Point mutations in a nanobody against a betaproteobacterial transmembrane protein

The target was a transmembrane protein from Betaproteobacteria, possibly a single domain of it: MPSTHLLDTIALPAGMIWQDEFDWSPAVSAQDYSVTGALIIDAGLRQAGRPITLSANDTRGWSGMTRTKVQALRALAAVPGATYPLQLADGRSFTVAFRPGDEPITARQLWDRELPPADWPYIVTLRLIEI

The starting binder was a nanobody (VHH), numbered sequentially along its chain: QVQLQESGGGLVQAGGSLRLSCAASGSVSSISWTGWYRQAPGKQRELVAVISSGESDYADSVKGRFTISRDNAKNTVYLQMDSLRPEDTAVYYCNAESDTPNFPDYWGQGTQVTVSS

This is the structural model for those sequences.
């Protein structure tokens, strides 16, 4: 299979990396002390809500995303309540939504241009969440 | 689909020059831009140079020494590497993107550049 990520039907550059892959745990626990001072740890499992932040490689940080592709991603993010299949380049699959909040997509022009063409390069971060 | 093939690598002494080529074939009218990355042993792949519709950019470590250019008639992108240093030793990969959202980015298989002191 190709070494690219796929969000819905949109191919994401393979150079985008999962920035927070190991920042989340399905296991949650609460720590407390008994009245006699013993440590108590309660543990459980989260059912969903794993963040998936995909962004460019950190050195000049750029996985090569055109303006056209950014606009397609914005169109997906504009659909309220929608979920989409995400297939990572390594073969793992998830059902995701764009992360709630003001900035599910951050995109900046590599060079600032008033009238960027469709092939103009952008540096992109996608903030998704597993459902 | 697009296929990219790098060529022009080799062994060169410090201070020397090489010219890398990245030839695109297949559905080449869908290519938005082409860039060059490099990967030294044990290091992450890093961006070296990019070219877009009339614009180019370079990593600070190669600025002033490397030049990226494009020959649209040949669907080929070049990386002219001058004043080569041993730290430029790496496998160099070309990369291209498509302006069609459902097409993946494209990578060549790489060409080895070795700079001896």
């Amino acid at each position: 299979m190709p070494s690219t990520h796929l969000l819905d039907t949109i191919a994401l550059p393979a150079g985008m990396i999962w920035q927070d892959e190991f920042d989340w745990s399905p296991a949650v626990s609460a720590q407390d002390y008994s009245v006699t001072g013993a440590l108590i740890i309660d543990a459980g499992l989260r059912q969903a809500g794993r963040p998936i932040t995909l962004s460019a490689n950190d050195t000049r940080g750029w996985s090569g995303m055109t303006r056209t592709k950014v606009q397609a991603l914005r169109a997906l993010a504009a659909v309220p309540g929608a979920t989409y299949p995400l297939q990572l380049a390594d073969g793992r699959s998830f059902t995701v939504a764009f992360r709630p909040g003001d900035e599910p997509i951050t995109a900046r022009q590599l060079w600032d241009r008033e009238l960027p063409p469709a092939d103009w390069p952008y540096i992109v971060t996608l903030r998704l969440i597993e459902i | 689909q697009v296929q990219l093939q790098e060529s022009g690598g080799g062994l060169v002494q410090a201070g020397g020059s090489l010219r890398l080529s990245c030839a695109a074939s297949g559905s080449v009218s869908s290519i938005s831009w082409t860039g060059w990355y490099r990967q030294a042993p044990g290091k992450q792949r890093e961006l070296v140079a990019v070219i877009s519709s009339g614009e180019s950019d370079y990593a600070d470590s190669v600025k002033g020494r490397f030049t990226i250019s494009r020959d649209n008639a040949k669907n080929t992108v070049y990386l002219q590497m001058d004043s080569l240093r041993p730290e430029d030793t790496a496998v160099y990969y070309c990369n291209a993107e498509s302006d069609t959202p459902n097409f993946p980015d494209y990578w060549g298989q790489g060409t080895q550049v070795t700079v001896s002191s």

None of these binders was made or assayed, and all structures and effects on binding are computed predictions.

With S56→T, the binder was expected to bind about as tightly as the starting design. Serine at this CDR2 position only grazed target W111, and threonine did the same, so the added methyl group apparently found little to pack against. Elsewhere, binder N102 gained contact with target T9 and binder D105 lost its packing on target P13. The starting design was retained.

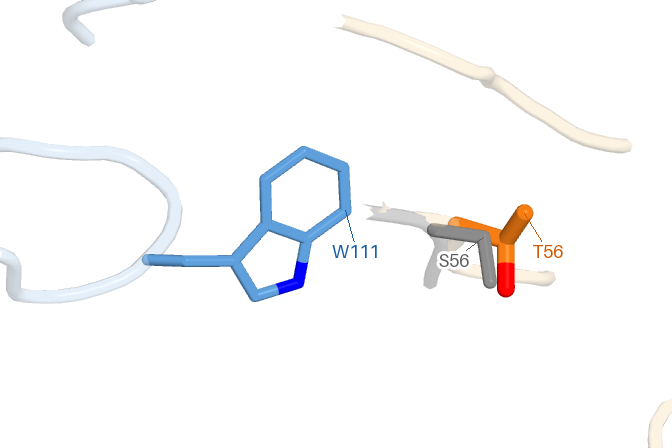
S56→T beside target W111, with the old side chain in gray, the new one in orange and the target's residues in blue. The close-ups each come from a single predicted structure, whose polar contacts are dashed; a bond that most other predictions lack is treated as absent in the text.

D105→P was flagged for a predicted loss of affinity. In CDR3, the aspartate had packed against target P13 and hydrogen-bonded to the backbone of target A14. Proline has no polar side chain and restricts the backbone, either of which might have mattered, but the variant could not be placed reliably on the target and was discarded.

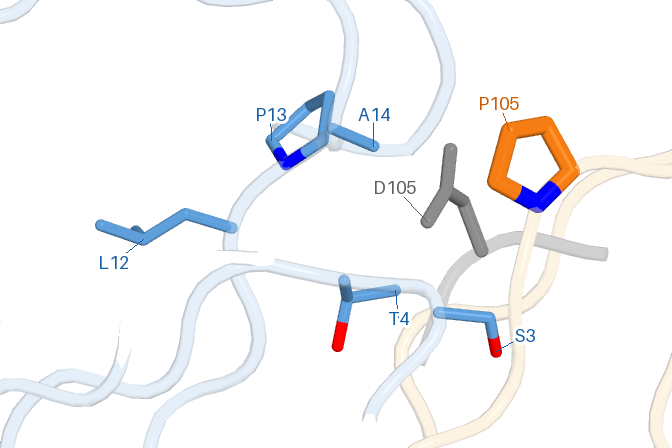
D105→P near target T4, P13 and A14.

Variant S53→L/S56→R behaved in the predictions as a weaker binder. Of these CDR2 serines, S53 had hydrogen-bonded to target D119, a bond that a leucine side chain cannot make, while S56 had been peripheral. No dependable binding mode emerged, and the effects of the mutations could not be separated. Neither was kept.

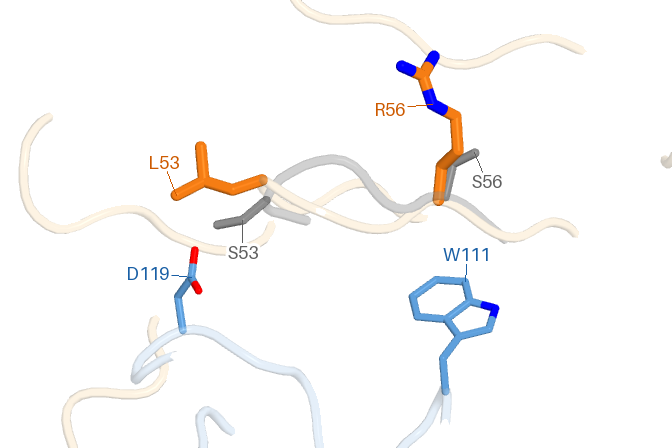
S53→L/S56→R with target W111 and D119, the variant superimposed on the earlier design's pose.

The binder bearing S56→M was predicted to engage the target about as tightly as the starting design. Methionine gave up the serine's faint contact with target W111 and found no lasting partner, although binder D99 now touched target T66 more fully. Position 56 seemed to contribute little, and serine stayed.

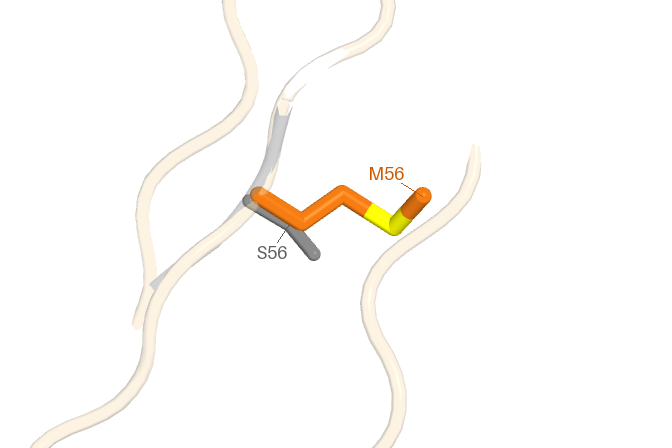
S56→M, with the old binder superimposed on the new pose and no target residue near enough to be drawn.

Against the starting design, D99→N/N102→T was predicted to improve binding. In CDR3, D99 had only brushed target T66 and T68, whereas N99 packed against target D119. Threonine at 102 settled against target T9, turning a marginal contact into a firmer one. Removing a negative charge near a target aspartate plausibly helped, though neither mutation was examined alone. This variant became the best design so far.

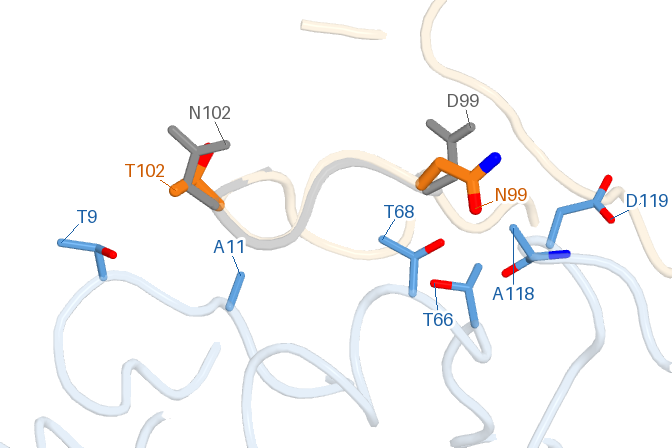
D99→N/N102→T among target T9, A11, T66, T68 and D119.

With T102→Y, the binder was expected to bind less tightly. Tyrosine kept the contact with target T9 and extended it to the strand residue I10, so the contacts did not explain the decline. Touching more of the target was not enough, and threonine was retained.

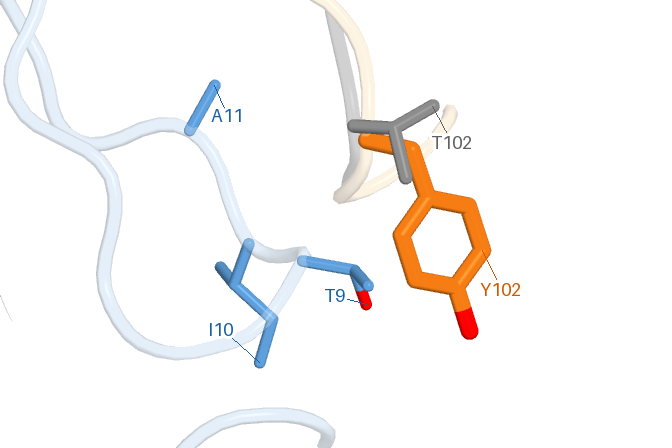
T102→Y beside target T9, I10 and A11.

S32→N/N99→D raised a flag for a predicted drop in affinity. Both S32 in CDR1 and N99 in CDR3 had rested against target D119. The variant enlarged the first and returned a negative charge to the second, and it had no reliable pose. Crowding or charge repulsion near that aspartate could have been responsible. Both mutations were dropped.

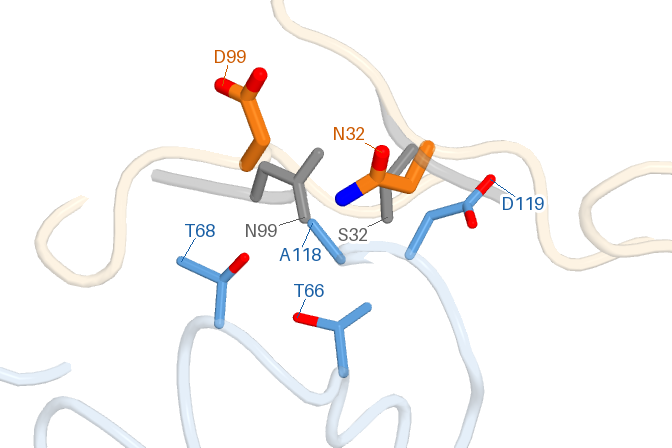
S32→N/N99→D near target T66, T68, A118 and D119.

Variant S32→G was modelled as an improved binder. Serine had packed on target D119, while glycine made only light contact with it and with target T66. The gains appeared at other positions, as binder W33 packed on target T66, binder E55 on target W120 and binder E97 on target K69. Removing the side chain may have let the surrounding loops seat more closely. G32 was carried forward.

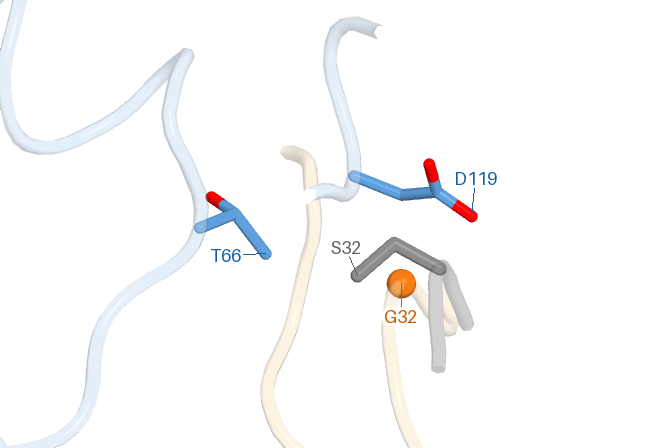
S32→G beside target T66 and D119.

The binder bearing D105→E was predicted to hold the target about as tightly as the best design so far. By this stage the aspartate only packed on target P13. The longer glutamate preserved that contact and reached the backbone of target A14 with a hydrogen bond, yet brought no clear benefit, perhaps because such bonds compete with water. Aspartate remained.

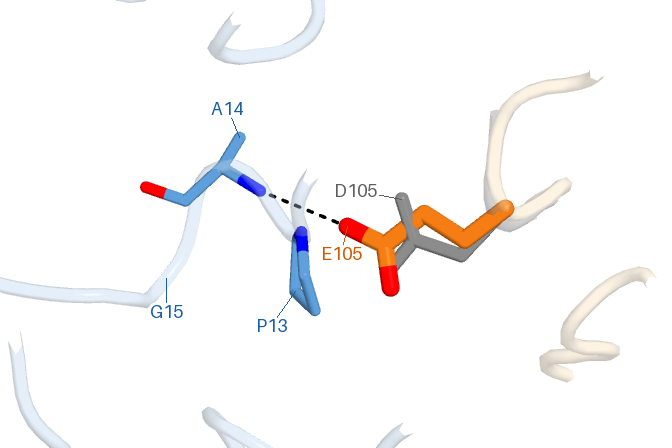
D105→E beside target P13, A14 and G15.

Against the best design so far, S52→G was predicted to make a far poorer binder. This CDR2 serine had hydrogen-bonded to the backbone of target D119 and packed on target W120, and glycine kept no stable contact. Binder W33 also lost its packing on target T66, binder R45 on target W62 and binder E55 on target R113. A side chain at 52 appeared to support the wider interface, whether by filling space or by steadying the loop. The mutation was rejected.

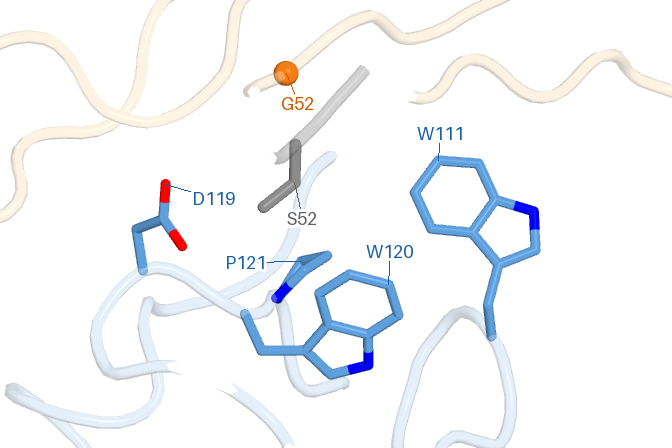
S52→G among target W111, D119, W120 and P121.

With G32→L/V50→I, weaker binding was expected. Leucine in CDR1 packed on target T66 and D119. In CDR2, valine had contacted target L110 and W111, whereas isoleucine kept L110 but exchanged W111 for target W62 and W120. Binder W33, R45 and E55 again lost their packing on target T66, W62 and R113, respectively. The extra bulk may have propped the surfaces apart, though neither mutation could be singled out, and neither was adopted.

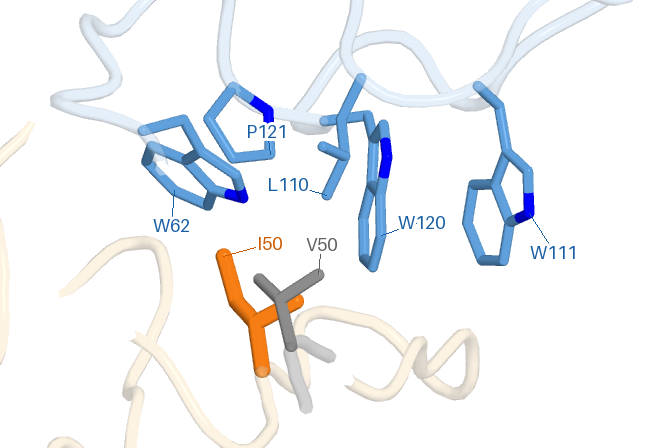
V50→I among target W62, L110, W111, W120 and P121.

W33→Y/S52→A was flagged for a predicted gain in affinity. In CDR1, tryptophan had packed on target G64, T66 and P121 and hydrogen-bonded to the backbone of target M65. Tyrosine bonded to the backbone of both G64 and M65, while packing on M65, T66 and P121, consistent with a hydroxyl-bearing ring suiting this loop. Alanine at 52 gave up the bond to target D119 but packed on target W120 and P121, and binder framework residue Y37 bonded to the backbone of target W62.

Credit could not be divided between the mutations. However, the serine hydroxyl was dispensable in this setting, which suggested that glycine had mainly lacked the β-carbon. The variant became the best design so far.

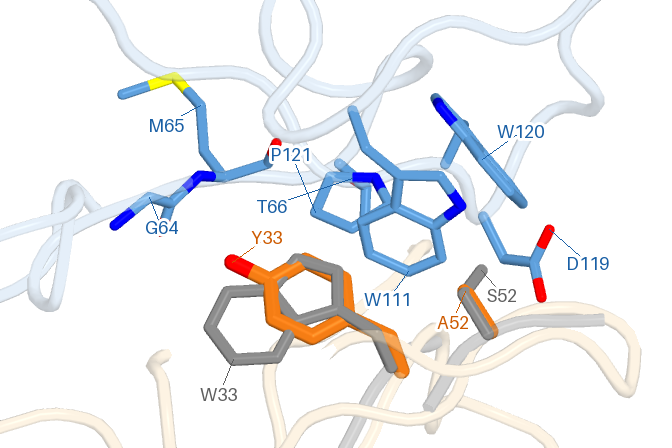
W33→Y/S52→A among target G64, M65, T66, D119, W120 and P121.

Variant E55→G/D105→P behaved computationally as a compromised binder. In CDR2, glutamate had formed a salt bridge with target R113 and packed on it and on target W120, all of which dwindled to faint contacts with glycine. Proline at 105 still packed on target P13. Binder G54 gained a backbone bond to target R113, but binder A52 traded target P121 for D119, and binder Y37 lost its bond to target W62. The missing salt bridge was a plausible cause, although D105→P had already been unfavorable alone. Both were discarded.

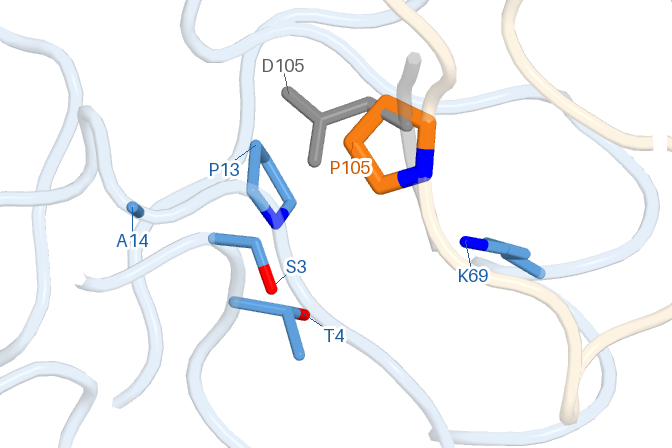
D105→P near target T4, P13, A14 and K69.

The binder bearing P101→I was predicted to bind about as tightly as the best design so far. Like proline, isoleucine at this CDR3 position packed between target strand residue I10 and helix residues T68 and A72, and kept the backbone-to-backbone hydrogen bond with target A11. Added contact with target K69 made no evident difference. The site seemed to accept either nonpolar side chain, and proline stayed.

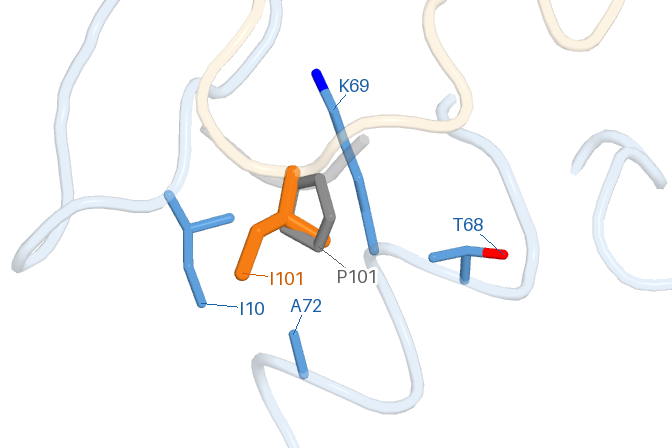
P101→I among target I10, T68, K69 and A72.

Against the best design so far, G32→Y/P104→V was predicted to leave a much poorer binder. Tyrosine in CDR1 packed on target A118 and D119, while valine in CDR3 lost the proline's contact with target T4 and merely skimmed target A11. The binder shifted on the target. Despite new contacts from binder Y37, R45 and A52, binder Y33 lost its bonds to target G64 and M65. A large ring at 32 may have displaced its neighbor, but losing the rigid proline could also have contributed. The variant was not kept.

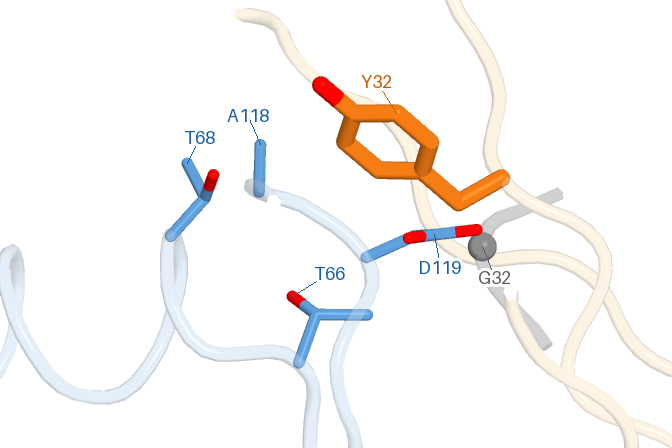
G32→Y near target T66, T68, A118 and D119.

The best design overall carried S32→G/W33→Y/S52→A/D99→N/N102→T and was predicted to bind far better than the start, with a confidently modelled interface: QVQLQESGGGLVQAGGSLRLSCAASGSVSSIGYTGWYRQAPGKQRELVAVIASGESDYADSVKGRFTISRDNAKNTVYLQMDSLRPEDTAVYYCNAESNTPTFPDYWGQGTQVTVSS

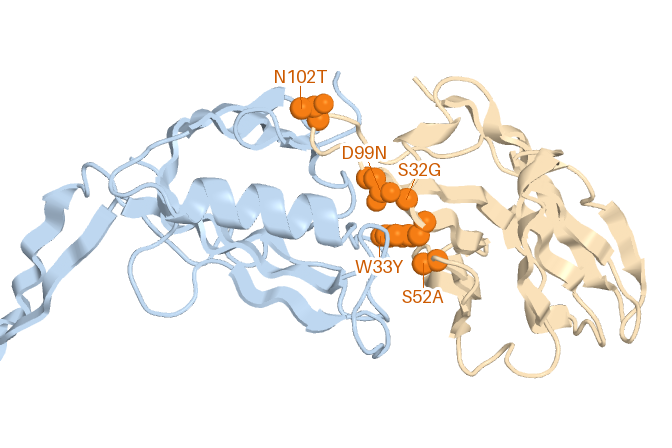
The final complex, with the target in pale blue, the binder in pale orange and the side chains that differ from the start as orange spheres.

For this target, the predictions favored close-fitting, mostly small side chains around an aromatic anchor. Binder Y33 bonded to the backbone of target G64 and M65, with glycine beside it at 32. CDR2 met the target's aromatic loops through V50 on W111 and a small side chain at 52, alanine in the best design, on W120 and P121. Target D119 was paired with neutral polar residues, binder S53 and N99, while the acidic binder residues E55 and E97 formed salt bridges with target R113 and K69. In CDR3, a nonpolar residue at 101 and threonine at 102 fitted against target residues 9 to 11, and framework Y37 and R45 covered target W62.

The predictions argued against glycine at 52, tyrosine at 102 and proline at 105. Less certainly, because the mutations came in pairs, they also disfavored bulk at 32, a negative charge at 99, and removal of the polar groups at 53 and 55. Position 56 offered little to gain, and additional contacts alone were a poor guide to predicted affinity.